An exposed aromatic patch ringed by polar and charged side chains poses a double problem: a binder must cover the rings while accommodating neighbours that are well solvated by water. The target here, a CSD domain-containing protein, presents such a patch on its β-strands.

Target sequence: MSEGTVKWFNKKKNFGFIESEGQEDIFFHGSKIVDHGFFGLQANDRVTFEVRDTPQGRQAVNVKVTGN

Starting minibinder, 93 residues: SIDAQVTYALGIGTAEEEVFAVWGILDGLSERELRLMLKRALERLEREAGPRISPEDRAAYERIKRELADPRTSLSQLRYNIMRVVAIYANAQ

In silico complex, binder last:
């Protein structure tokens, strides 16, 4: 389990990136959001996630907004 | 061609498979190709949607231009920046 902050999420294209200390930004697709909070996922939301390695790079899955 | 790839990337829908296909294309490009693709995407964004770019997206656009001009910008940052341009383009539609 990893923690980070949503850098941005684009609802029109349904993807975004998570910022995590000491690591490069991590791609995620909106289909991997399991808990987006009341207003939907927003920039600066704190999240937990799991990293999945793929041939195209790392992506975040099981993205959950934590308590603000 | 790079121009065809820019057209494809800016025109994707929202499905994971389509978005991930763009990400996969970027992984296969050299630094020279990534820089050219980013340059062409920025030019097309400005030409087609410049007046409609929001203030927040304009700030991101200007940062991306500076990073493109910087030879020290990593391959990962170049790939990330192309995806950000896709998002800005979508917002401006």
């Amino acid at each position: 389990m990893s923690e980070g902050t949503v850098k941005w999420f684009n609802k029109k294209k349904n993807f975004g990136f998570i910022e995590s200390e000491g690591q490069e930004d991590i791609f995620f697709h909106g289909s991997k959001i399991v808990d987006h909070g009341f207003f939907g996922l927003q920039a600066n939301d704190r999240v937990t996630f799991e990293v999945r390695d793929t041939p195209q790079g790392r992506q975040a899955v099981n993205v959950k907004v934590t308590g603000n | 061609s790079i121009d065809a790839q820019v057209t494809y990337a800016l025109g994707i829908g929202t499905a994971e498979e389509e978005v991930f296909a763009v990400w996969g294309i970027l992984d296969g490009l050299s630094e020279r190709e990534l820089r050219l693709m980013l340059k062409r995407a920025l030019e097309r964004l400005e030409r087609e949607a410049g007046p409609r770019i929001s203030p927040e997206d304009r700030a991101a656009y200007e940062r991306i231009k500076r990073e493109l001009a910087d030879p020290r910008t990593s391959l990962s940052q170049l790939r990330y920046n192309i995806m950000r341009v896709v998002a800005i383009y979508a917002n401006a539609q």

All structures and binding effects described here are computed, not measured. In the starting model, binder residues Val19, Phe20 and Trp23 of helix 2 and Tyr80, Met83, Arg84 and Ala87 of helix 5 cover the target's Trp8, Phe15, Phe17 and Phe27. Each candidate is built from and compared with the reference, the best design so far. Residues belong to the binder unless assigned to the target.

With p.Leu10Pro/p.Gly24Ser in place, predicted binding is weaker than for the starting reference. Ser24 in helix 2 gains packing and a hydrogen bond to the backbone of target Gln56, but Ile12 stops packing against target Lys13. Proline may disturb helix 1, although the pair alone cannot assign blame.

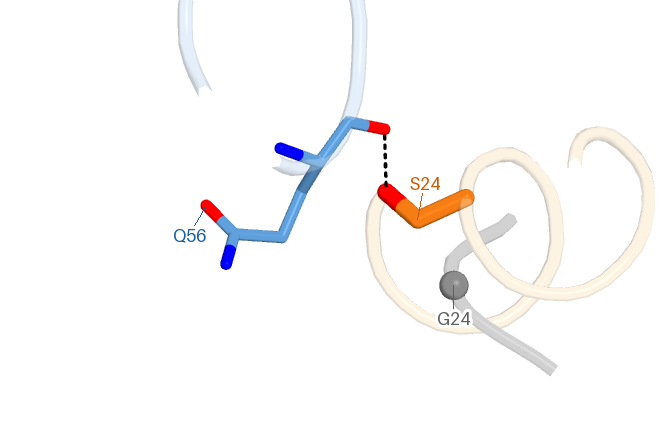
The p.Gly24Ser change, with the old side chain gray, the new one orange and target Gln56 blue. The close-ups each come from a single predicted structure, whose polar contacts are dashed; the text follows the consensus of the predictions, so the two can differ.

The p.Leu10Val variant probably binds as strongly as the reference, which is retained. Either side chain only grazes target Lys13, suggesting that this helix 1 position contributes little directly.

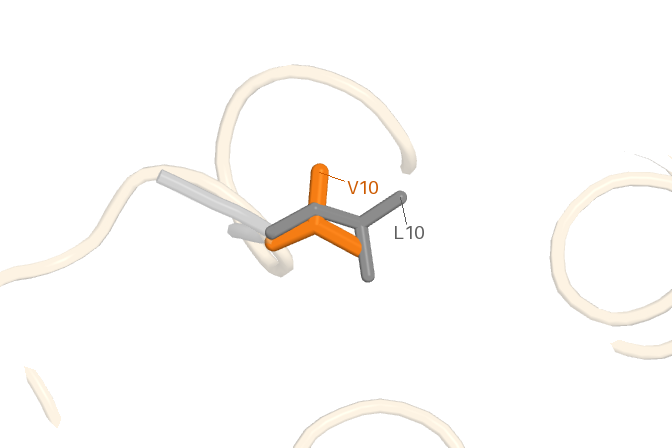
The p.Leu10Val change, with no target residue near enough to draw.

In this binder, p.Asn91Gln is predicted to reduce binding. Asn91 in helix 5 hydrogen-bonds to target Asn10, whereas glutamine merely brushes target Asn10 and Lys12. The extra methylene presumably carries the amide out of position.

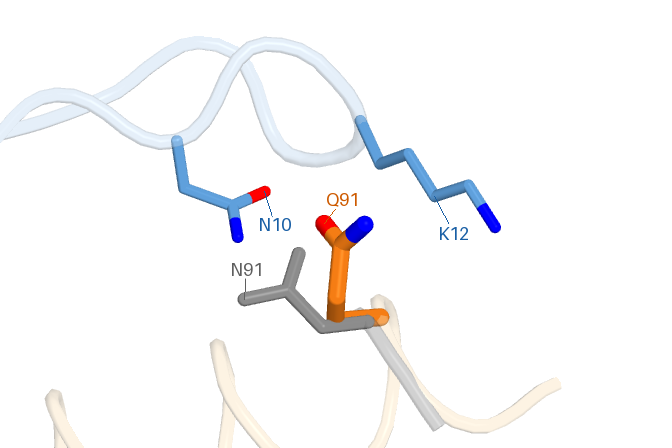
The p.Asn91Gln change beside target Asn10 and Lys12.

Against the reference, p.Tyr80Trp is predicted to give a poorer binder. Tryptophan still lies against target Lys7, Trp8 and Phe17 and also reaches Asp25, but the hydrogen bond to target Trp8 disappears. A larger ring apparently cannot replace that polar contact.

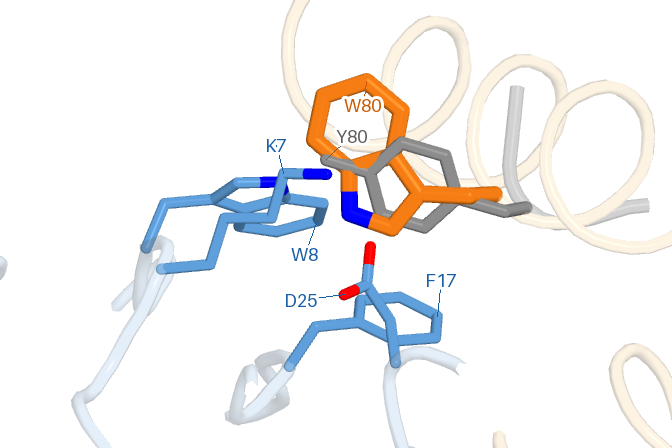
The p.Tyr80Trp change among target Lys7, Trp8, Phe17 and Asp25.

All told, the p.Ile12Leu variant is expected to bind no differently, and is not kept. This loop residue stops packing against target Lys13 but preserves its backbone hydrogen bond there, so the packing seems dispensable.

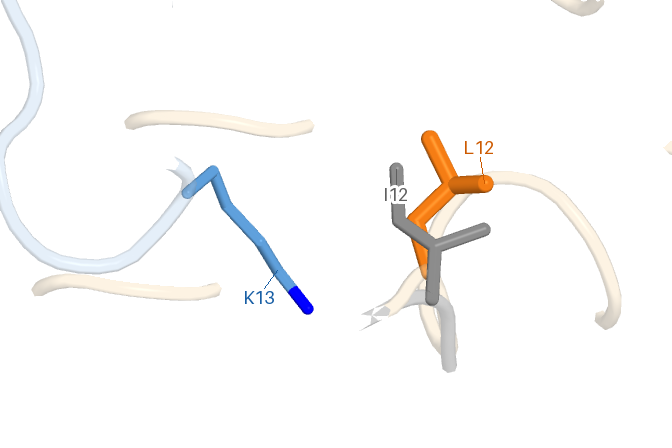
The p.Ile12Leu change beside target Lys13.

With p.Tyr80Glu in place, predicted binding is far stronger, and this candidate becomes the reference. Glutamate keeps tyrosine's packing partners and the hydrogen bond to target Trp8, and adds a salt bridge to target Lys7. That pairing plausibly outweighs both the nearby like charge of target Asp25 and the loss of Ser76's hydrogen bond to target Glu24.

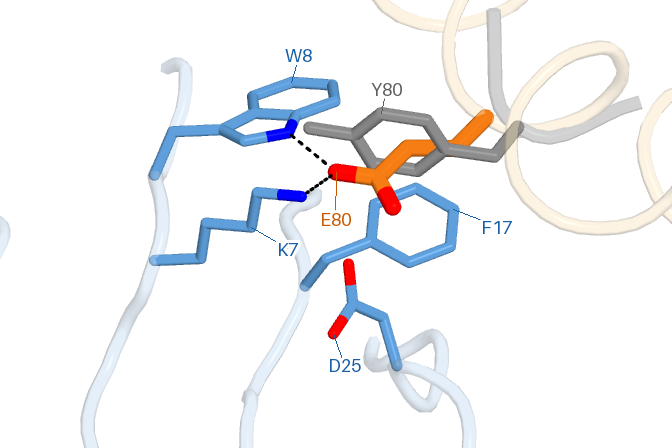
The p.Tyr80Glu change among target Lys7, Trp8, Phe17 and Asp25.

The p.Met83Ser/p.Arg84Met variant is predicted to bind far less strongly than the Glu80 reference. Position 83 still touches target Trp8, Phe15 and Phe17, and position 84 still touches target Trp8. Small, polar serine probably covers these rings poorly, but removing arginine's charge may also contribute.

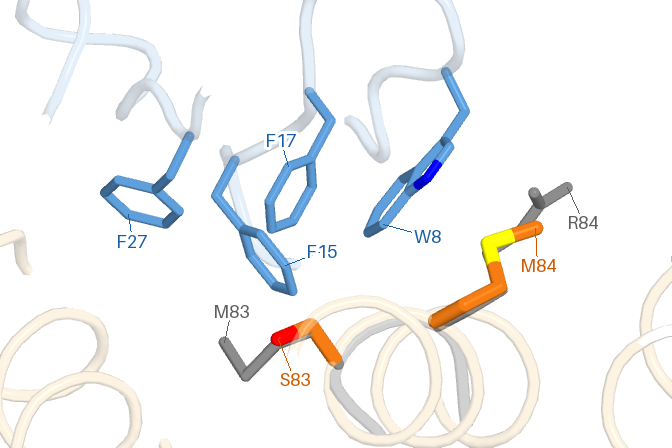
The p.Met83Ser/p.Arg84Met changes with target Trp8, Phe15, Phe17 and Phe27.

In this binder, p.Ala87Trp sharply reduces computed binding. Alanine sits against target Trp8 and Asn10, with a backbone hydrogen bond to the latter. Tryptophan additionally reaches target Phe9 and Phe15 but loses that bond, suggesting that its bulk disturbs the close seating of helix 5.

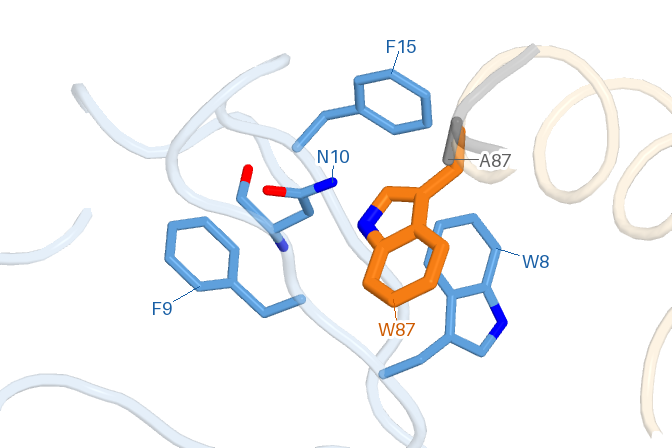
The p.Ala87Trp change among target Trp8, Phe9, Asn10 and Phe15.

Against the reference, p.Met83Ile is predicted to give a far poorer binder. Isoleucine meets the same aromatic rings, yet Val19, Phe20 and Ser76 lose their packing against target His29, Gln56 and Glu24, respectively. A β-branched side chain may shift the interface where flexible methionine adapts to it.

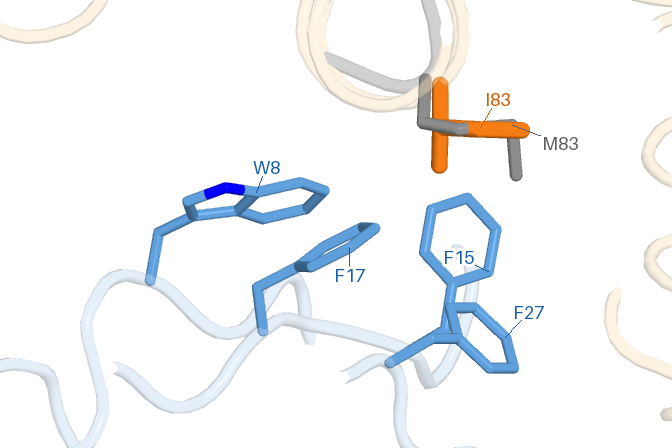
The p.Met83Ile change with target Trp8, Phe15, Phe17 and Phe27.

All told, the p.Val19Ile variant binds no differently in the model, and the reference stands. Isoleucine gives up target His29 but still covers target Phe15 and Phe27, which may be sufficient here.

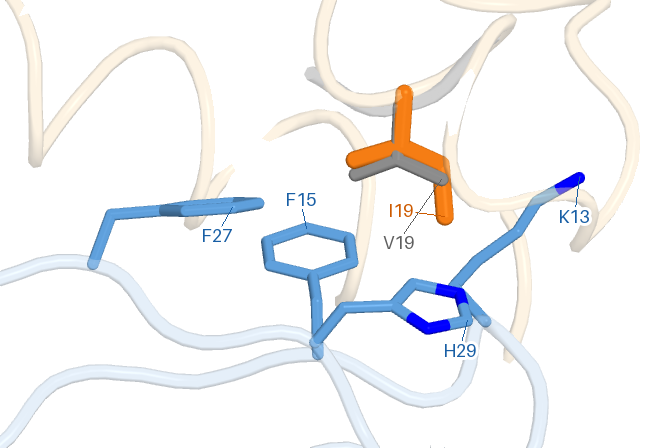
The p.Val19Ile change with target Lys13, Phe15, Phe27 and His29.

With p.Ala15Asn in place, predicted binding is about the same, so alanine stays. Both side chains only skim target His29 from a loop, and the added amide finds no hydrogen-bonding partner on the target.

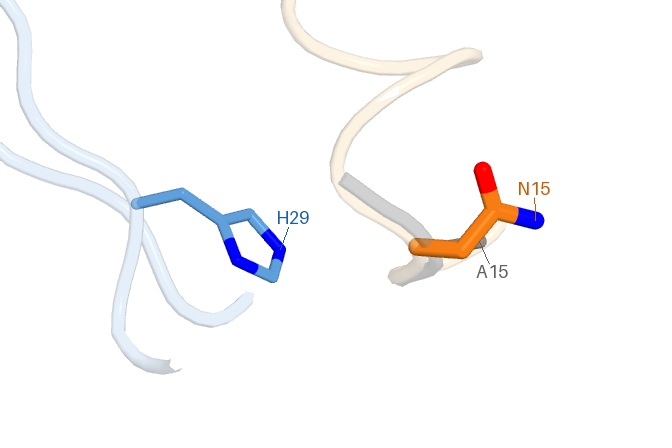
The p.Ala15Asn change beside target His29.

The p.Arg84Glu variant is expected to bind less strongly. Position 84 still rests on target Trp8, but Glu80 no longer packs against that ring. Carboxylates one helical turn apart may repel each other and displace Glu80.

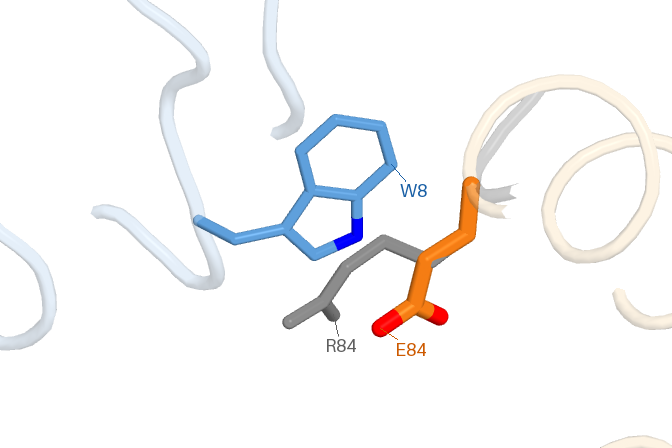
The p.Arg84Glu change beside target Trp8.

In this binder, p.Val19Leu/p.Asn91Tyr reduces predicted binding. Leu19 exchanges target His29 for Lys13, while Tyr91 leans on target Lys12 and forfeits the hydrogen bond to target Asn10. That loss echoes the glutamine candidate, although either change could be responsible.

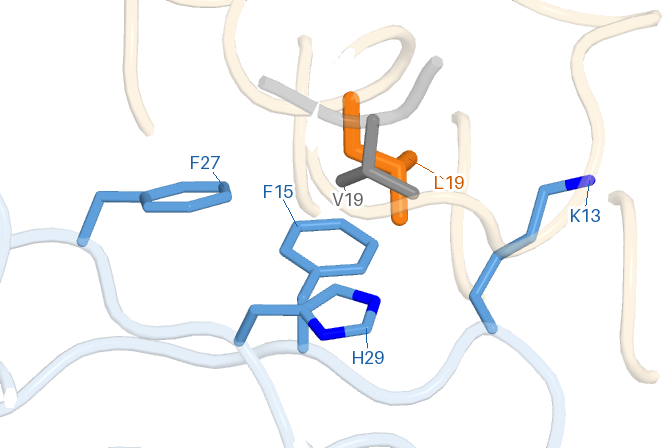
The p.Val19Leu change with target Lys13, Phe15, Phe27 and His29.

Against the reference, p.Met83Tyr is predicted to give a poorer binder. Tyrosine retains methionine's aromatic partners, but Trp23 leaves target Phe17 and packs against target Gln56 and Gly57. The rigid ring may crowd its neighbour, again pointing to the importance of shape at position 83.

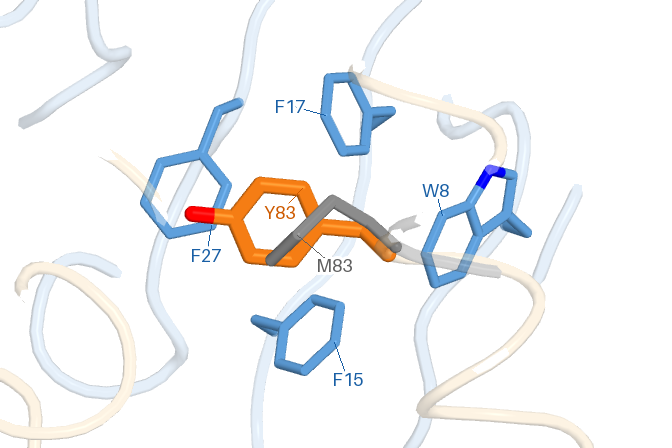
The p.Met83Tyr change with target Trp8, Phe15, Phe17 and Phe27.

All told, the p.Ala15Ser variant is computed to bind no differently, and is set aside. Like alanine and asparagine, serine scarcely reaches target His29, consistent with a peripheral position.

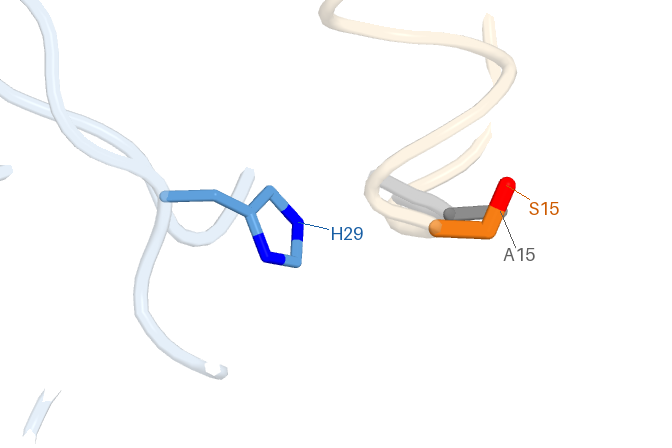
The p.Ala15Ser change beside target His29.

With p.Gly24His/p.Asp27Gln in place, predicted binding is stronger, and both changes join Glu80 in the reference. The old helix 2 residues hardly meet target Gln56; now His24 packs against it and Gln27 against target Gly57. Trp23 also gains a hydrogen bond to the backbone of target Arg58, and Val86 reaches target Phe15. Broader coverage may explain the gain, which cannot be assigned to either change alone.

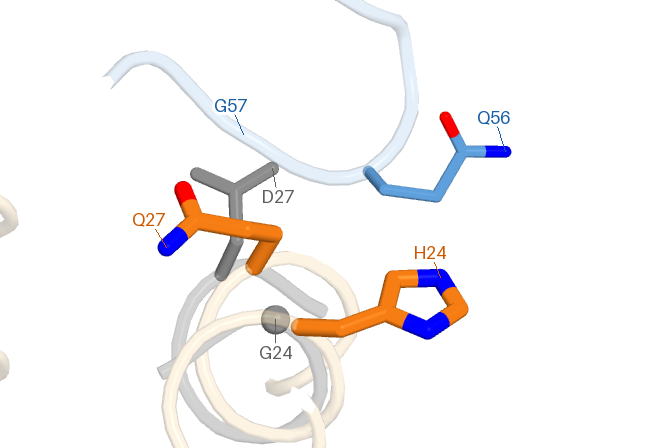
The p.Gly24His/p.Asp27Gln changes beside target Gln56 and Gly57.

The p.Ser76Ala variant is predicted to bind as strongly as this new reference, which is retained. Both residues touch target Glu24 from helix 5. The serine makes no hydrogen bond to it in this background, so its hydroxyl appears expendable.

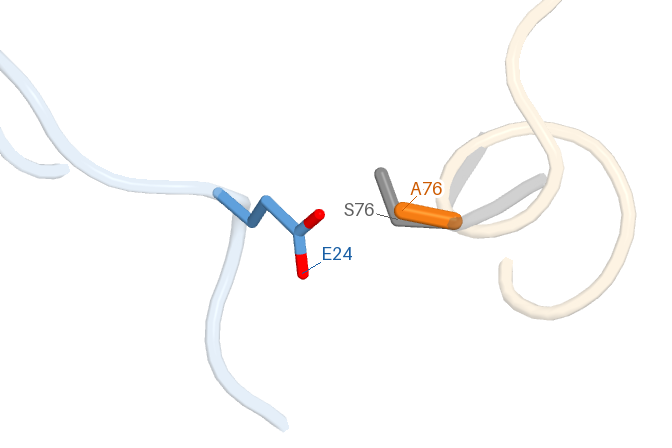
The p.Ser76Ala change beside target Glu24.

In the binder carrying His24 and Gln27, p.Val19Ile does not appreciably alter predicted binding, and valine stays. Isoleucine again keeps target Phe15 and Phe27 but loses His29. The recently gained contacts of Trp23, Gln27 and Val86 also vanish, perhaps offset by hydrogen bonds from Glu16 to target Gln59 and from Gln77 to target Lys7.

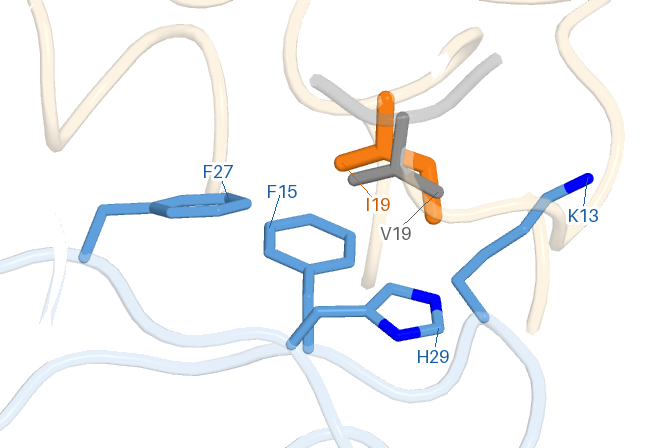
The p.Val19Ile change with target Lys13, Phe15, Phe27 and His29.

The best design overall carries p.Gly24His/p.Asp27Gln/p.Tyr80Glu. It has a confidently modelled interface and is predicted to bind far more strongly than the start.

Its sequence: SIDAQVTYALGIGTAEEEVFAVWHILQGLSERELRLMLKRALERLEREAGPRISPEDRAAYERIKRELADPRTSLSQLRENIMRVVAIYANAQ

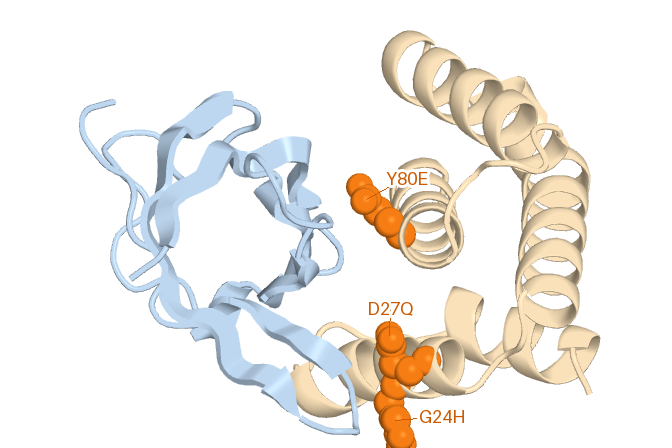
The whole final complex, with the target pale blue, the binder pale orange and the side chains that differ from the start as orange spheres.

Against this target, the predictions favor a closely fitted nonpolar centre with well-placed polar groups around it. The target's aromatic rings are best covered by flexible Met83 and small Ala87, alongside valine or isoleucine at 19 and the unvaried Phe20 and Trp23. At the rim, they favor Glu80 for target Lys7 and Trp8, arginine over glutamate at 84, Asn91 for target Asn10, and His24 with Gln27 for target Gln56 and Gly57. Glu16, also unvaried, supplies polar contacts to target His29, Ser31 and Lys32.

Positions 10, 12, 15 and 76 tolerate modest changes without predicted gain. The models argue against β-branching or a ring at 83, bulk at 87, tryptophan at 80, longer side chains at 91 and, less certainly, proline at 10. Touching more of the target is not enough in these predictions, particularly when the larger side chain sacrifices a hydrogen bond.